# Shaping an antibody against a Eubacteriales protein

A tyrosine sits on a strand near the start of the target chain, offering both a broad aromatic ring and a hydroxyl group that can form hydrogen bonds. The target is a carboxypeptidase regulatory-like domain-containing protein from Eubacteriales, possibly just one domain of it, and the binder is an antibody Fv. All structures here are computer models, and every binding outcome is predicted from them rather than measured.

Target sequence: MAYAVIKGLVRDTSRAPVREAVVILERLVPVYNEDLQEEDFSGVYLGHTLTNRYGEFCFPVSDRTSTYRIKVFDNGHGEGRLQ

Starting design: VH: QVQLPESGPRLVKPSETLSLTCSVSGELVSGLLQFWTWIRQHPGKGLEWIGNIFQSGFIEYSPSLKTRLTISIDTSKNQFYLRLNSATAADTAVYYCARLSPREIYDGTYYFGMDVWGQGTTVTVSS VL: DIVMTQSPLSLPVTPGEPASISCRSSQSLLDSDGASLLDWYLQKPGQSPQLLIYLASNRFSGVPDRFSGSGSGTYFTLKISRVEAEDVGVYYCMQNVQLPPTFGQGTKVEIK

Backbone model:
């Protein structure tokens, strides 16, 4: 099976890995904003994962033609989850 | 080196749940670029793909089995699992777990092949 | 689903002879970069399947040079230049271009 792999690292400002951060994968779908007469985006949720003890994450995607967005949320500060 | 023994009951009654465990040794199931897969081999038929699980919990199921199928992973035990509900005689097979390993085709695109297989376990669903 | 059709289904051989197995897909196995997403597996008697050839023509690590794969698109061939006794078993082709991945029916190679 052929996949494109979206991977990365999550670190804080001291460059320490951020463990169990929530990482969300979205597919961006273009939409036209008639009021602004410009192209914009709508994000379609595809899934989420948690970073490992090294701050690492991966998403395999089989649709290599789409544009994707990564959102990162750090659980450790008690704020709400991603919106 | 890497070994993937399958285990579970050899005999399952119709309508009950078929449950199997793949115990991974020589490698962590939580590896960053790791897919783990279940495959079965029917008597007198060929091989059939069941599903894949990525360590993050991302899962792909065979469409023909999807409504009855659960694949899961337990990183603390270094194991992944197959549950197939509502078993019938058609589920009688040898079940294999396998490692899907990446080969980079070009920048950022990977091909995954089943390069390590378990020894297989026979499950009979008796009618 | 992509249907994979192998021929022949049974192939008795004499040691030292060449052997050839074909695999045909109901749809193209080319990806967007021109690679053919087809693998060959061998299942020796009493063993699990083992990977022989990936991406139509690449020998997996440890596979002897007498094995070669060729083909593109919808028609593929596995060749054994000189069959040895250890080469007996069932050979399967498998497509990996779309879900679900699907296998051919198998070709049983045996010494006659």
């Amino acid at each position: 099976m052929a996949y494109a792999v979206i991977k990365g690292l999550v670190r804080d400002t001291s460059r320490a890995p951020v463990r169990e951060a929530v990482v969300i994968l979205e597919r961006l779908v273009p939409v036209y904003n008639e009021d602004l007469q410009e192209e914009d985006f709508s994000g379609v949720y595809l899934g989420h994962t948690l970073t490992n003890r090294y701050g690492e994450f991966c998403f395999p995607v089989s649709d290599r033609t789409s544009t994707y967005r990564i959102k990162v949320f750090d659980n450790g500060h008690g704020e709400g989850r991603l919106q | 080196q890497v070994q993937l023994p399958e285990s579970g009951p050899r005999l399952v009654k119709p309508s009950e749940t078929l449950s199997l465990t793949c115990s991974v040794s020589g490698e962590l199931v939580s590896g960053l670029l790791q897919f783990w897969t279940w495959i079965r081999q029917h008597p007198g038929k060929g091989l059939e793909w069941i599903g894949n699980i990525f360590q993050s919990g991302f899962i792909e199921y065979s469409p023909s089995l999807k409504t009855r199928l659960t694949i899961s992973i337990d990183t603390s035990k270094n194991q992944f699992y197959l549950r197939l509900n509502s078993a019938t005689a058609a589920d009688t097979a040898v079940y294999y777990c396998a490692r899907l390993s990446p080969r980079e085709i070009y920048d950022g695109t990977y091909y995954f092949g089943m390069d390590v297989w378990g020894q297989g376990t026979t499950v009979t669903v008796s009618s | 689903d992509i249907v994979m059709t192998q021929s022949p289904l049974s192939l008795p051989v004499t040691p030292g002879e060449p052997a050839s197995i074909s695999c045909r897909s109901s749809q193209s196995l080319l990806d967007s970069d021109g690679a053919s997403l087809l693998d060959w597996y061998l299942q020796k008697p009493g063993q699990s399947p083992q990977l022989l050839i990936y991406l139509a023509s690449n020998r997996f690590s440890g596979v002897p040079d007498r094995f070669s794969g060729s083909g593109s698109g919808t028609y593929f061939t596995l060749k054994i230049s000189r069959v040895e006794a250890e080469d007996v078993g069932v050979y399967y082709c498998m497509q990996n271009v779309q879900l679900p991945p699907t296998f051919g029916q198998g070709t049983k190679v045996e010494i006659k």

HC and LC mark the antibody's heavy and light chains, each numbered sequentially rather than by an antibody convention. Each round mutates the running best, and only favored mutations carry forward.

## Round 1: LC Ser32 to Thr

The calculation is indifferent to LC Ser32 to Thr, in CDR-L1. Threonine keeps the hydroxyl and adds a methyl group, but neither this variant nor the starting design can be placed reliably on the target, so there are no contacts to compare.

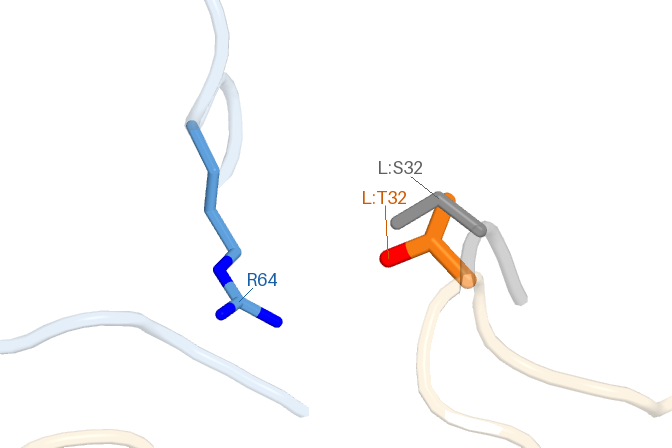
LC Ser32 to Thr is shown with target Arg64, with the old side chain gray, the new one orange and the target blue. Here and below, any dashes link polar atoms that lie close in one sampled model; the text counts only contacts that most of the models share.

## Round 2: HC Phe35 to Ile

HC Phe35 to Ile, in CDR-H1, comes out about level with the starting design. The model now settles on a pose, with the branched side chain against target Tyr3 and Pro60. That plausible hydrophobic contact brings no predicted advantage, so phenylalanine stays.

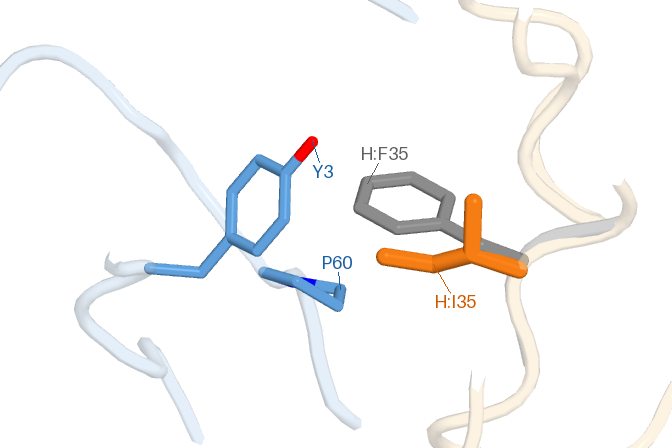
HC Phe35 to Ile is shown with target Tyr3 and Pro60, the old binder overlaid on the new pose.

## Round 3: LC Ser32 to Ala

LC Ser32 to Ala is neither favored nor disfavored. Removing the hydroxyl leaves the antibody's placement as uncertain as adding a methyl did, and the starting design remains the running best.

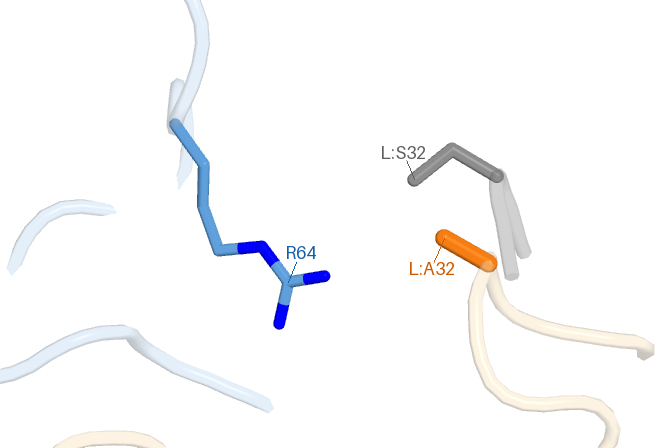
LC Ser32 to Ala is shown with target Arg64.

## Round 4: HC Tyr110 to Ile

The calculation disfavors HC Tyr110 to Ile, in CDR-H3, and tyrosine is retained. The swap gives up an aromatic ring and a hydroxyl, but without a dependable pose for either design, contacts cannot explain the decline.

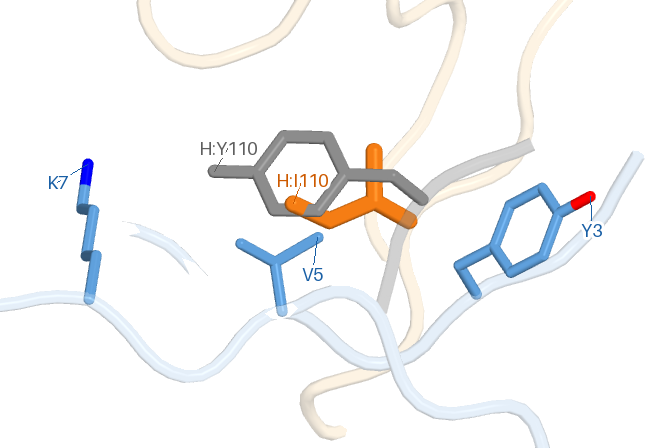
HC Tyr110 to Ile is shown with target Tyr3, Val5 and Lys7.

## Round 5: HC Thr109 to Tyr

HC Thr109 to Tyr, also in CDR-H3, is favored by the calculation and gives a new running best. The previously uncertain complex becomes well defined: the tyrosine lies against target Ala2, Tyr3, Ala4 and Arg64, and hydrogen-bonds to the arginine. The small alanines probably leave room for a long side chain to cover surface that threonine cannot reach.

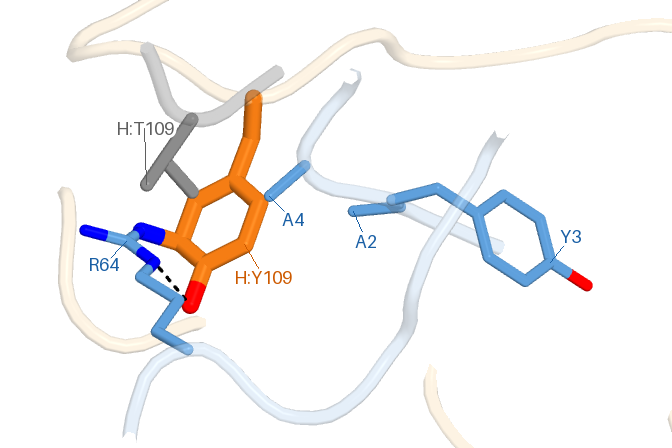
HC Thr109 to Tyr is shown with target Ala2, Tyr3, Ala4 and Arg64.

## Round 6: HC Asn52 to Ile

In CDR-H2, the calculation favors HC Asn52 to Ile, which carries forward. Asparagine only grazes target Met1 and Tyr3, whereas isoleucine packs against Tyr3. A hydrocarbon side chain likely suits that ring better than a polar amide, which is costly to bury without hydrogen-bond partners.

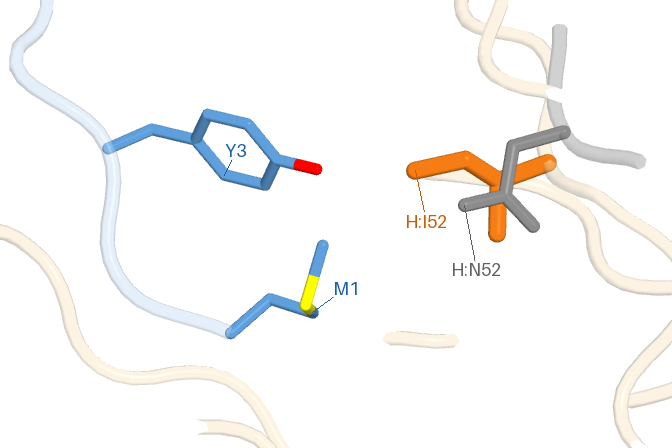
HC Asn52 to Ile is shown with target Met1 and Tyr3.

## Round 7: HC Phe35 to Trp

HC Phe35 to Trp is strongly disfavored and is dropped. In the running best, phenylalanine rests on target Tyr3 and Pro60; with tryptophan, the antibody no longer has a reliable placement. The larger indole may overfill the space, although no trustworthy structure is available to show a clash.

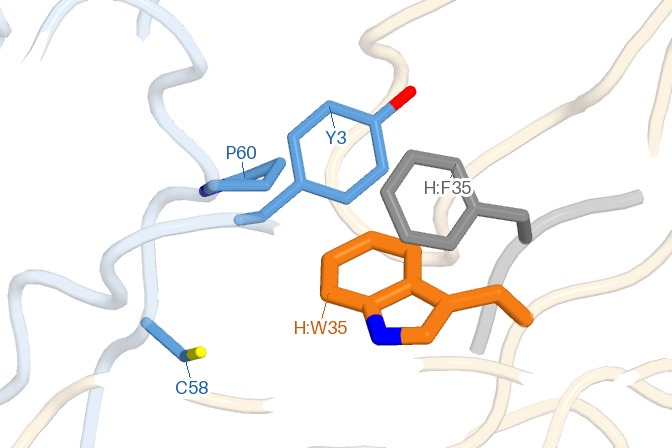
HC Phe35 to Trp is shown with target Tyr3, Cys58 and Pro60.

## Round 8: HC Ser56 to Thr

Changing HC Ser56 to Thr, in CDR-H2, makes little difference to the calculation, so serine stays. Both residues form a backbone-to-backbone hydrogen bond with target His48 and touch target Phe59. Threonine adds packing against target His48 and Thr49, while HC Leu33 reaches target Cys58 and HC Phe58 reaches target Val61 and Ser62. Extra contacts alone evidently do not guarantee better predicted binding.

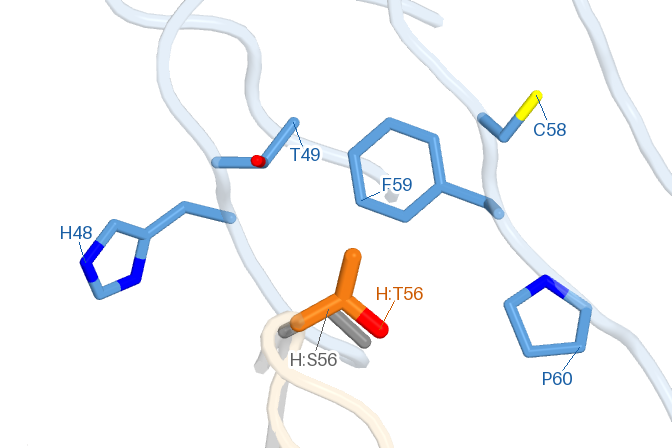
HC Ser56 to Thr is shown with target His48, Thr49 and Phe59.

## Round 9: HC Gly108 to Asp

HC Gly108 to Asp, in CDR-H3, is favored and joins the running best. Glycine merely brushes target Tyr3, Ala4 and Val5, while aspartate hydrogen-bonds through its backbone to the backbone of Val5. Elsewhere, HC Phe58 gains packing on target Val61 and Ser62, and HC Leu100 on target Met1.

The new bond does not use the carboxylate. The benefit may therefore come from replacing flexible glycine with a residue that holds the loop alongside the target strand.

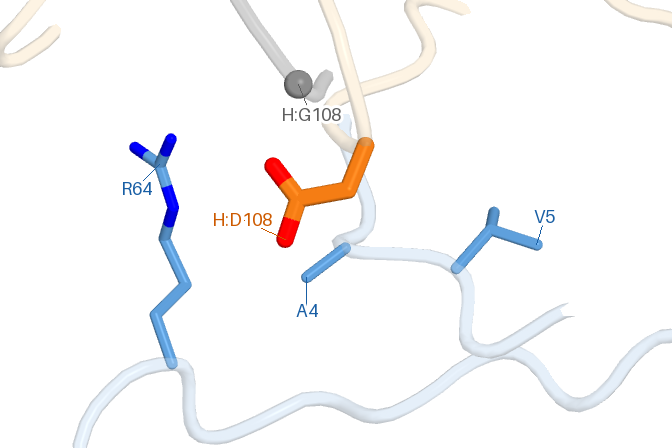
HC Gly108 to Asp is shown with target Ala4, Val5 and Arg64.

## Round 10: HC Phe35 to Ile

On the present running best, HC Phe35 to Ile is heavily disfavored by the calculation and is discarded. Isoleucine still meets target Tyr3 and Pro60, and LC Leu37 gains contact with target Ala2. However, HC Ile52 loses its packing on target Tyr3, as does HC Phe58 on target Val61 and Ser62.

The phenyl ring seems to support the arrangement of CDR-H2. The same mutation is neutral in round 2, perhaps because that design has no settled interface to disturb.

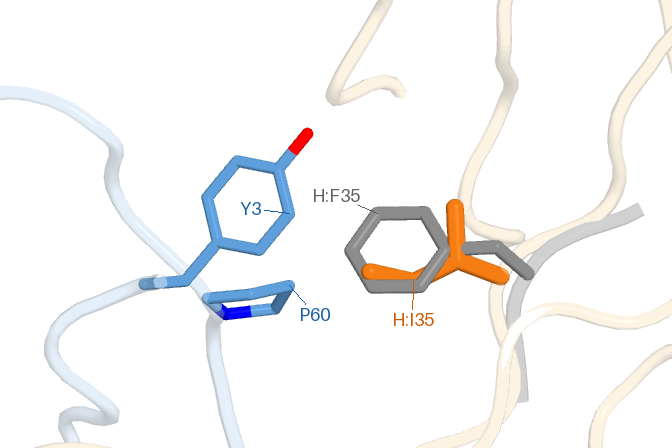
HC Phe35 to Ile is shown with target Tyr3 and Pro60.

## Round 11: HC Leu33 to Ile and LC Asn96 to Ser

Made together, HC Leu33 to Ile in CDR-H1 and LC Asn96 to Ser in CDR-L3 are favored, and both carry forward. Isoleucine keeps leucine's contacts with target Val5 and Cys58. Serine, like asparagine, touches target Met1 and hydrogen-bonds to its backbone.

The gains appear elsewhere, as framework residue HC Trp49 and LC Leu37 close in on target Met1. The smaller serine might let the methionine sit more snugly, but neither mutation is tested alone, so the credit belongs to the pair.

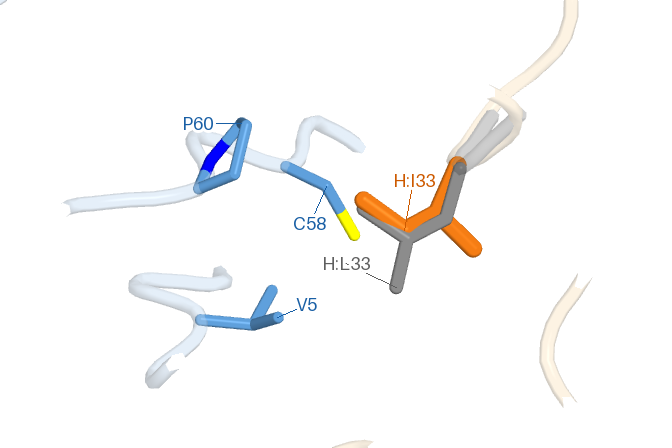
HC Leu33 to Ile is shown with target Val5, Cys58 and Pro60.

## Round 12: HC Phe58 to Ile

The calculation disfavors HC Phe58 to Ile, in CDR-H2, leaving the running best unchanged. Phenylalanine spans target Tyr3, Pro60, Val61 and Ser62, whereas isoleucine only skims target Leu25, Leu46, Phe59 and Pro60. HC Ser56 gains packing on target His48, but HC Leu100 loses it on target Met1. The shorter, branched side chain apparently cannot cover the patch as a flat ring does.

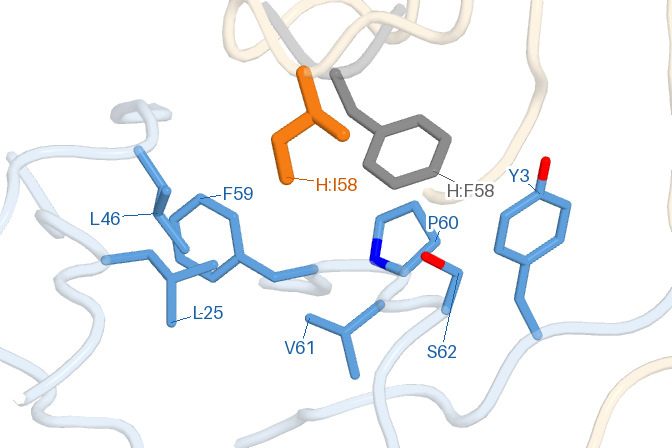
HC Phe58 to Ile is shown with target residues including Tyr3, Pro60, Val61 and Ser62.

## Round 13: HC Asp108 to Glu

HC Asp108 to Glu roughly ties with the running best, so aspartate stays. The side chain grows by a methylene group, and the backbone bond to target Val5 persists. This fits the idea that main-chain placement matters more here than the exact reach of the charge.

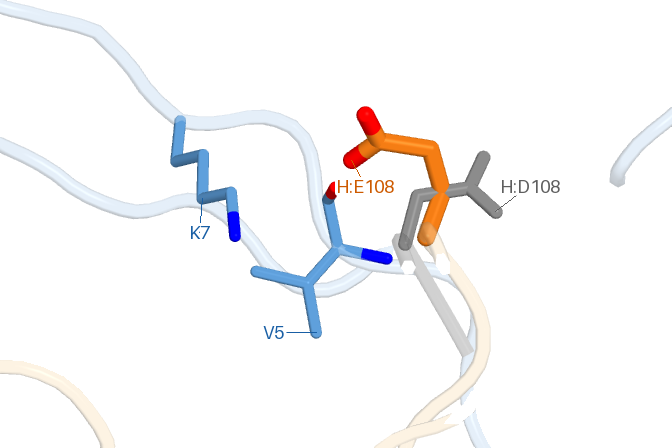
HC Asp108 to Glu is shown with target Val5 and Lys7.

## Round 14: HC Asp108 to Met and HC Phe112 to Leu

Combining HC Asp108 to Met with HC Phe112 to Leu is sharply disfavored, and neither is kept. In the running best, these CDR-H3 residues pair their backbones with target Val5 and Met1 respectively, and the phenylalanine also presses against target Met1 and Tyr3. The double mutant cannot be positioned with confidence. Either change, or both, could unsettle the loop's pairing with the strand.

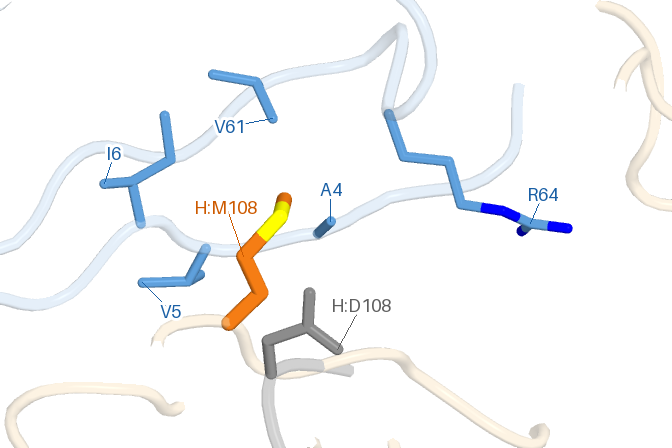
HC Asp108 to Met is shown with target residues including Ala4, Val5 and Arg64.

## Round 15: HC Tyr109 to Met

With HC Tyr109 to Met, the calculation shows no real preference, and tyrosine remains. Methionine covers the same target residues, Ala2, Tyr3, Ala4 and Arg64, while HC Asp108 gains a salt bridge to that arginine. Tyrosine's hydrogen bond from round 5 is already absent in the running best, so reach and packing probably matter more than a ring or hydroxyl.

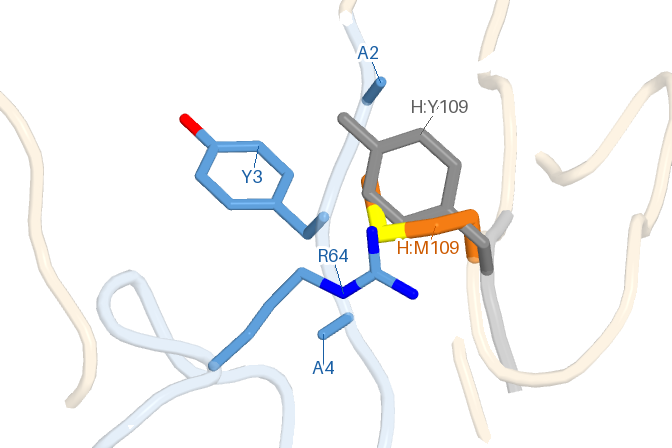
HC Tyr109 to Met is shown with target Ala2, Tyr3, Ala4 and Arg64.

## Round 16: LC Leu37 to Ile

LC Leu37 to Ile, in CDR-L1, is essentially neutral and is not adopted. Leucine sits against target Met1, while isoleucine, branching closer to the backbone, makes only glancing contact with target Met1 and Ala2. This part of the packing around the methionine appears dispensable.

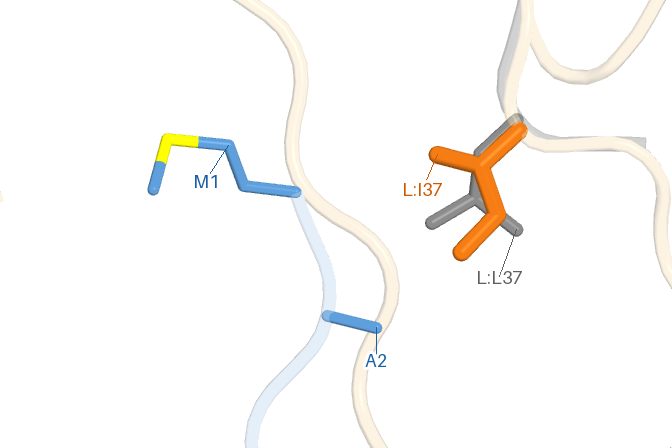
LC Leu37 to Ile is shown with target Met1 and Ala2.

## Round 17: HC Tyr110 to Phe

The calculation puts HC Tyr110 to Phe on a par with the running best, which keeps tyrosine. Removing the hydroxyl costs a hydrogen bond to target Lys7, but the backbone bond to target Tyr3 and the packing on target Val5 survive. The ring may be the useful part, consistent with the decline on introducing isoleucine in round 4.

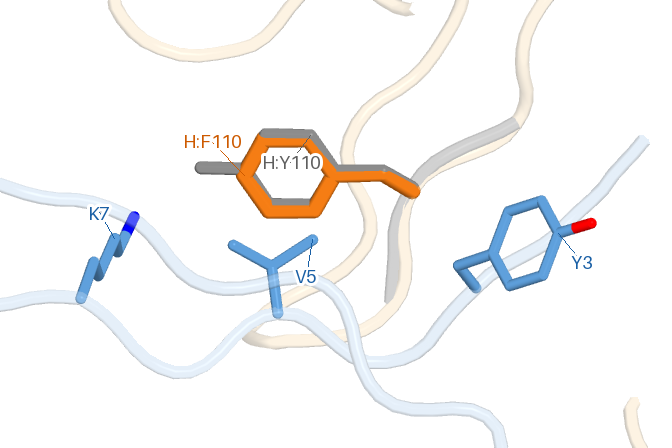
HC Tyr110 to Phe is shown with target Tyr3, Val5 and Lys7.

## Round 18: HC Ser56 to Asn

HC Ser56 to Asn is disfavored by the calculation, so serine is kept. Asparagine still touches target Phe59 but loses the backbone bond to target His48 that both serine and threonine make. Its longer amide side chain may push the loop out of alignment.

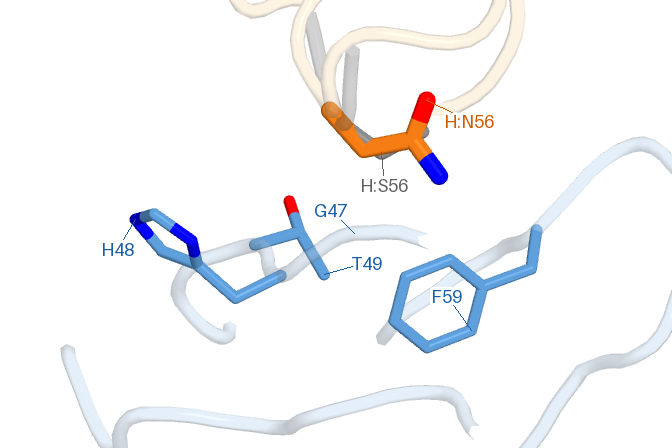
HC Ser56 to Asn is shown with target Gly47, His48, Thr49 and Phe59.

## The resulting design

The overall best is the design from round 11, carrying HC Leu33 to Ile, HC Asn52 to Ile, HC Gly108 to Asp, HC Thr109 to Tyr and LC Asn96 to Ser. The calculation favors it over the start by a wide margin and predicts its interface confidently.

Final design: VH: QVQLPESGPRLVKPSETLSLTCSVSGELVSGLIQFWTWIRQHPGKGLEWIGIIFQSGFIEYSPSLKTRLTISIDTSKNQFYLRLNSATAADTAVYYCARLSPREIYDDYYYFGMDVWGQGTTVTVSS VL: DIVMTQSPLSLPVTPGEPASISCRSSQSLLDSDGASLLDWYLQKPGQSPQLLIYLASNRFSGVPDRFSGSGSGTYFTLKISRVEAEDVGVYYCMQSVQLPPTFGQGTKVEIK

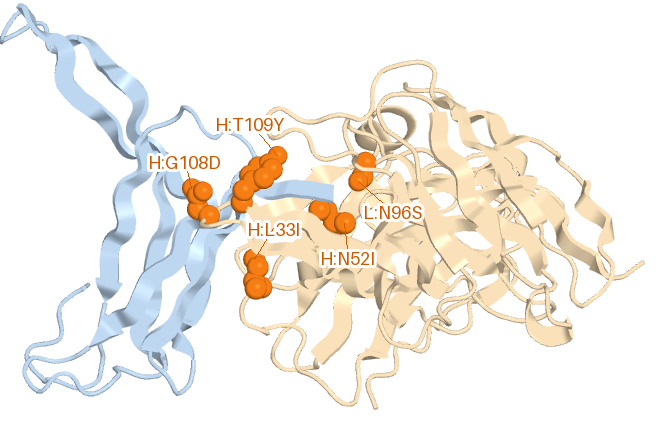
The whole final complex is shown with the target pale blue, the binder pale orange and the mutated side chains as orange spheres.

## What this target wants from a binder

The predictions favor a CDR-H3 that runs along the target's first strand, with the backbones of HC Asp108, Tyr110 and Phe112 bonding to target Val5, Tyr3 and Met1. Either acidic residue serves at HC 108, a long side chain such as tyrosine or methionine at HC 109, and tyrosine or phenylalanine at HC 110.

They also favor closely fitted hydrophobic packing around target Tyr3 and Pro60, with phenylalanine at HC 35 and HC 58 and isoleucine at HC 52. A small hydroxyl-bearing residue at HC 56 preserves the backbone bond to target His48. HC Ile33, against target Val5 and Cys58, and LC Ser96, against target Met1, are supported only as a pair.

The predictions argue against tryptophan or isoleucine at HC 35 in the formed interface, isoleucine at HC 58 or HC 110, asparagine at HC 56, and methionine at HC 108 combined with leucine at HC 112.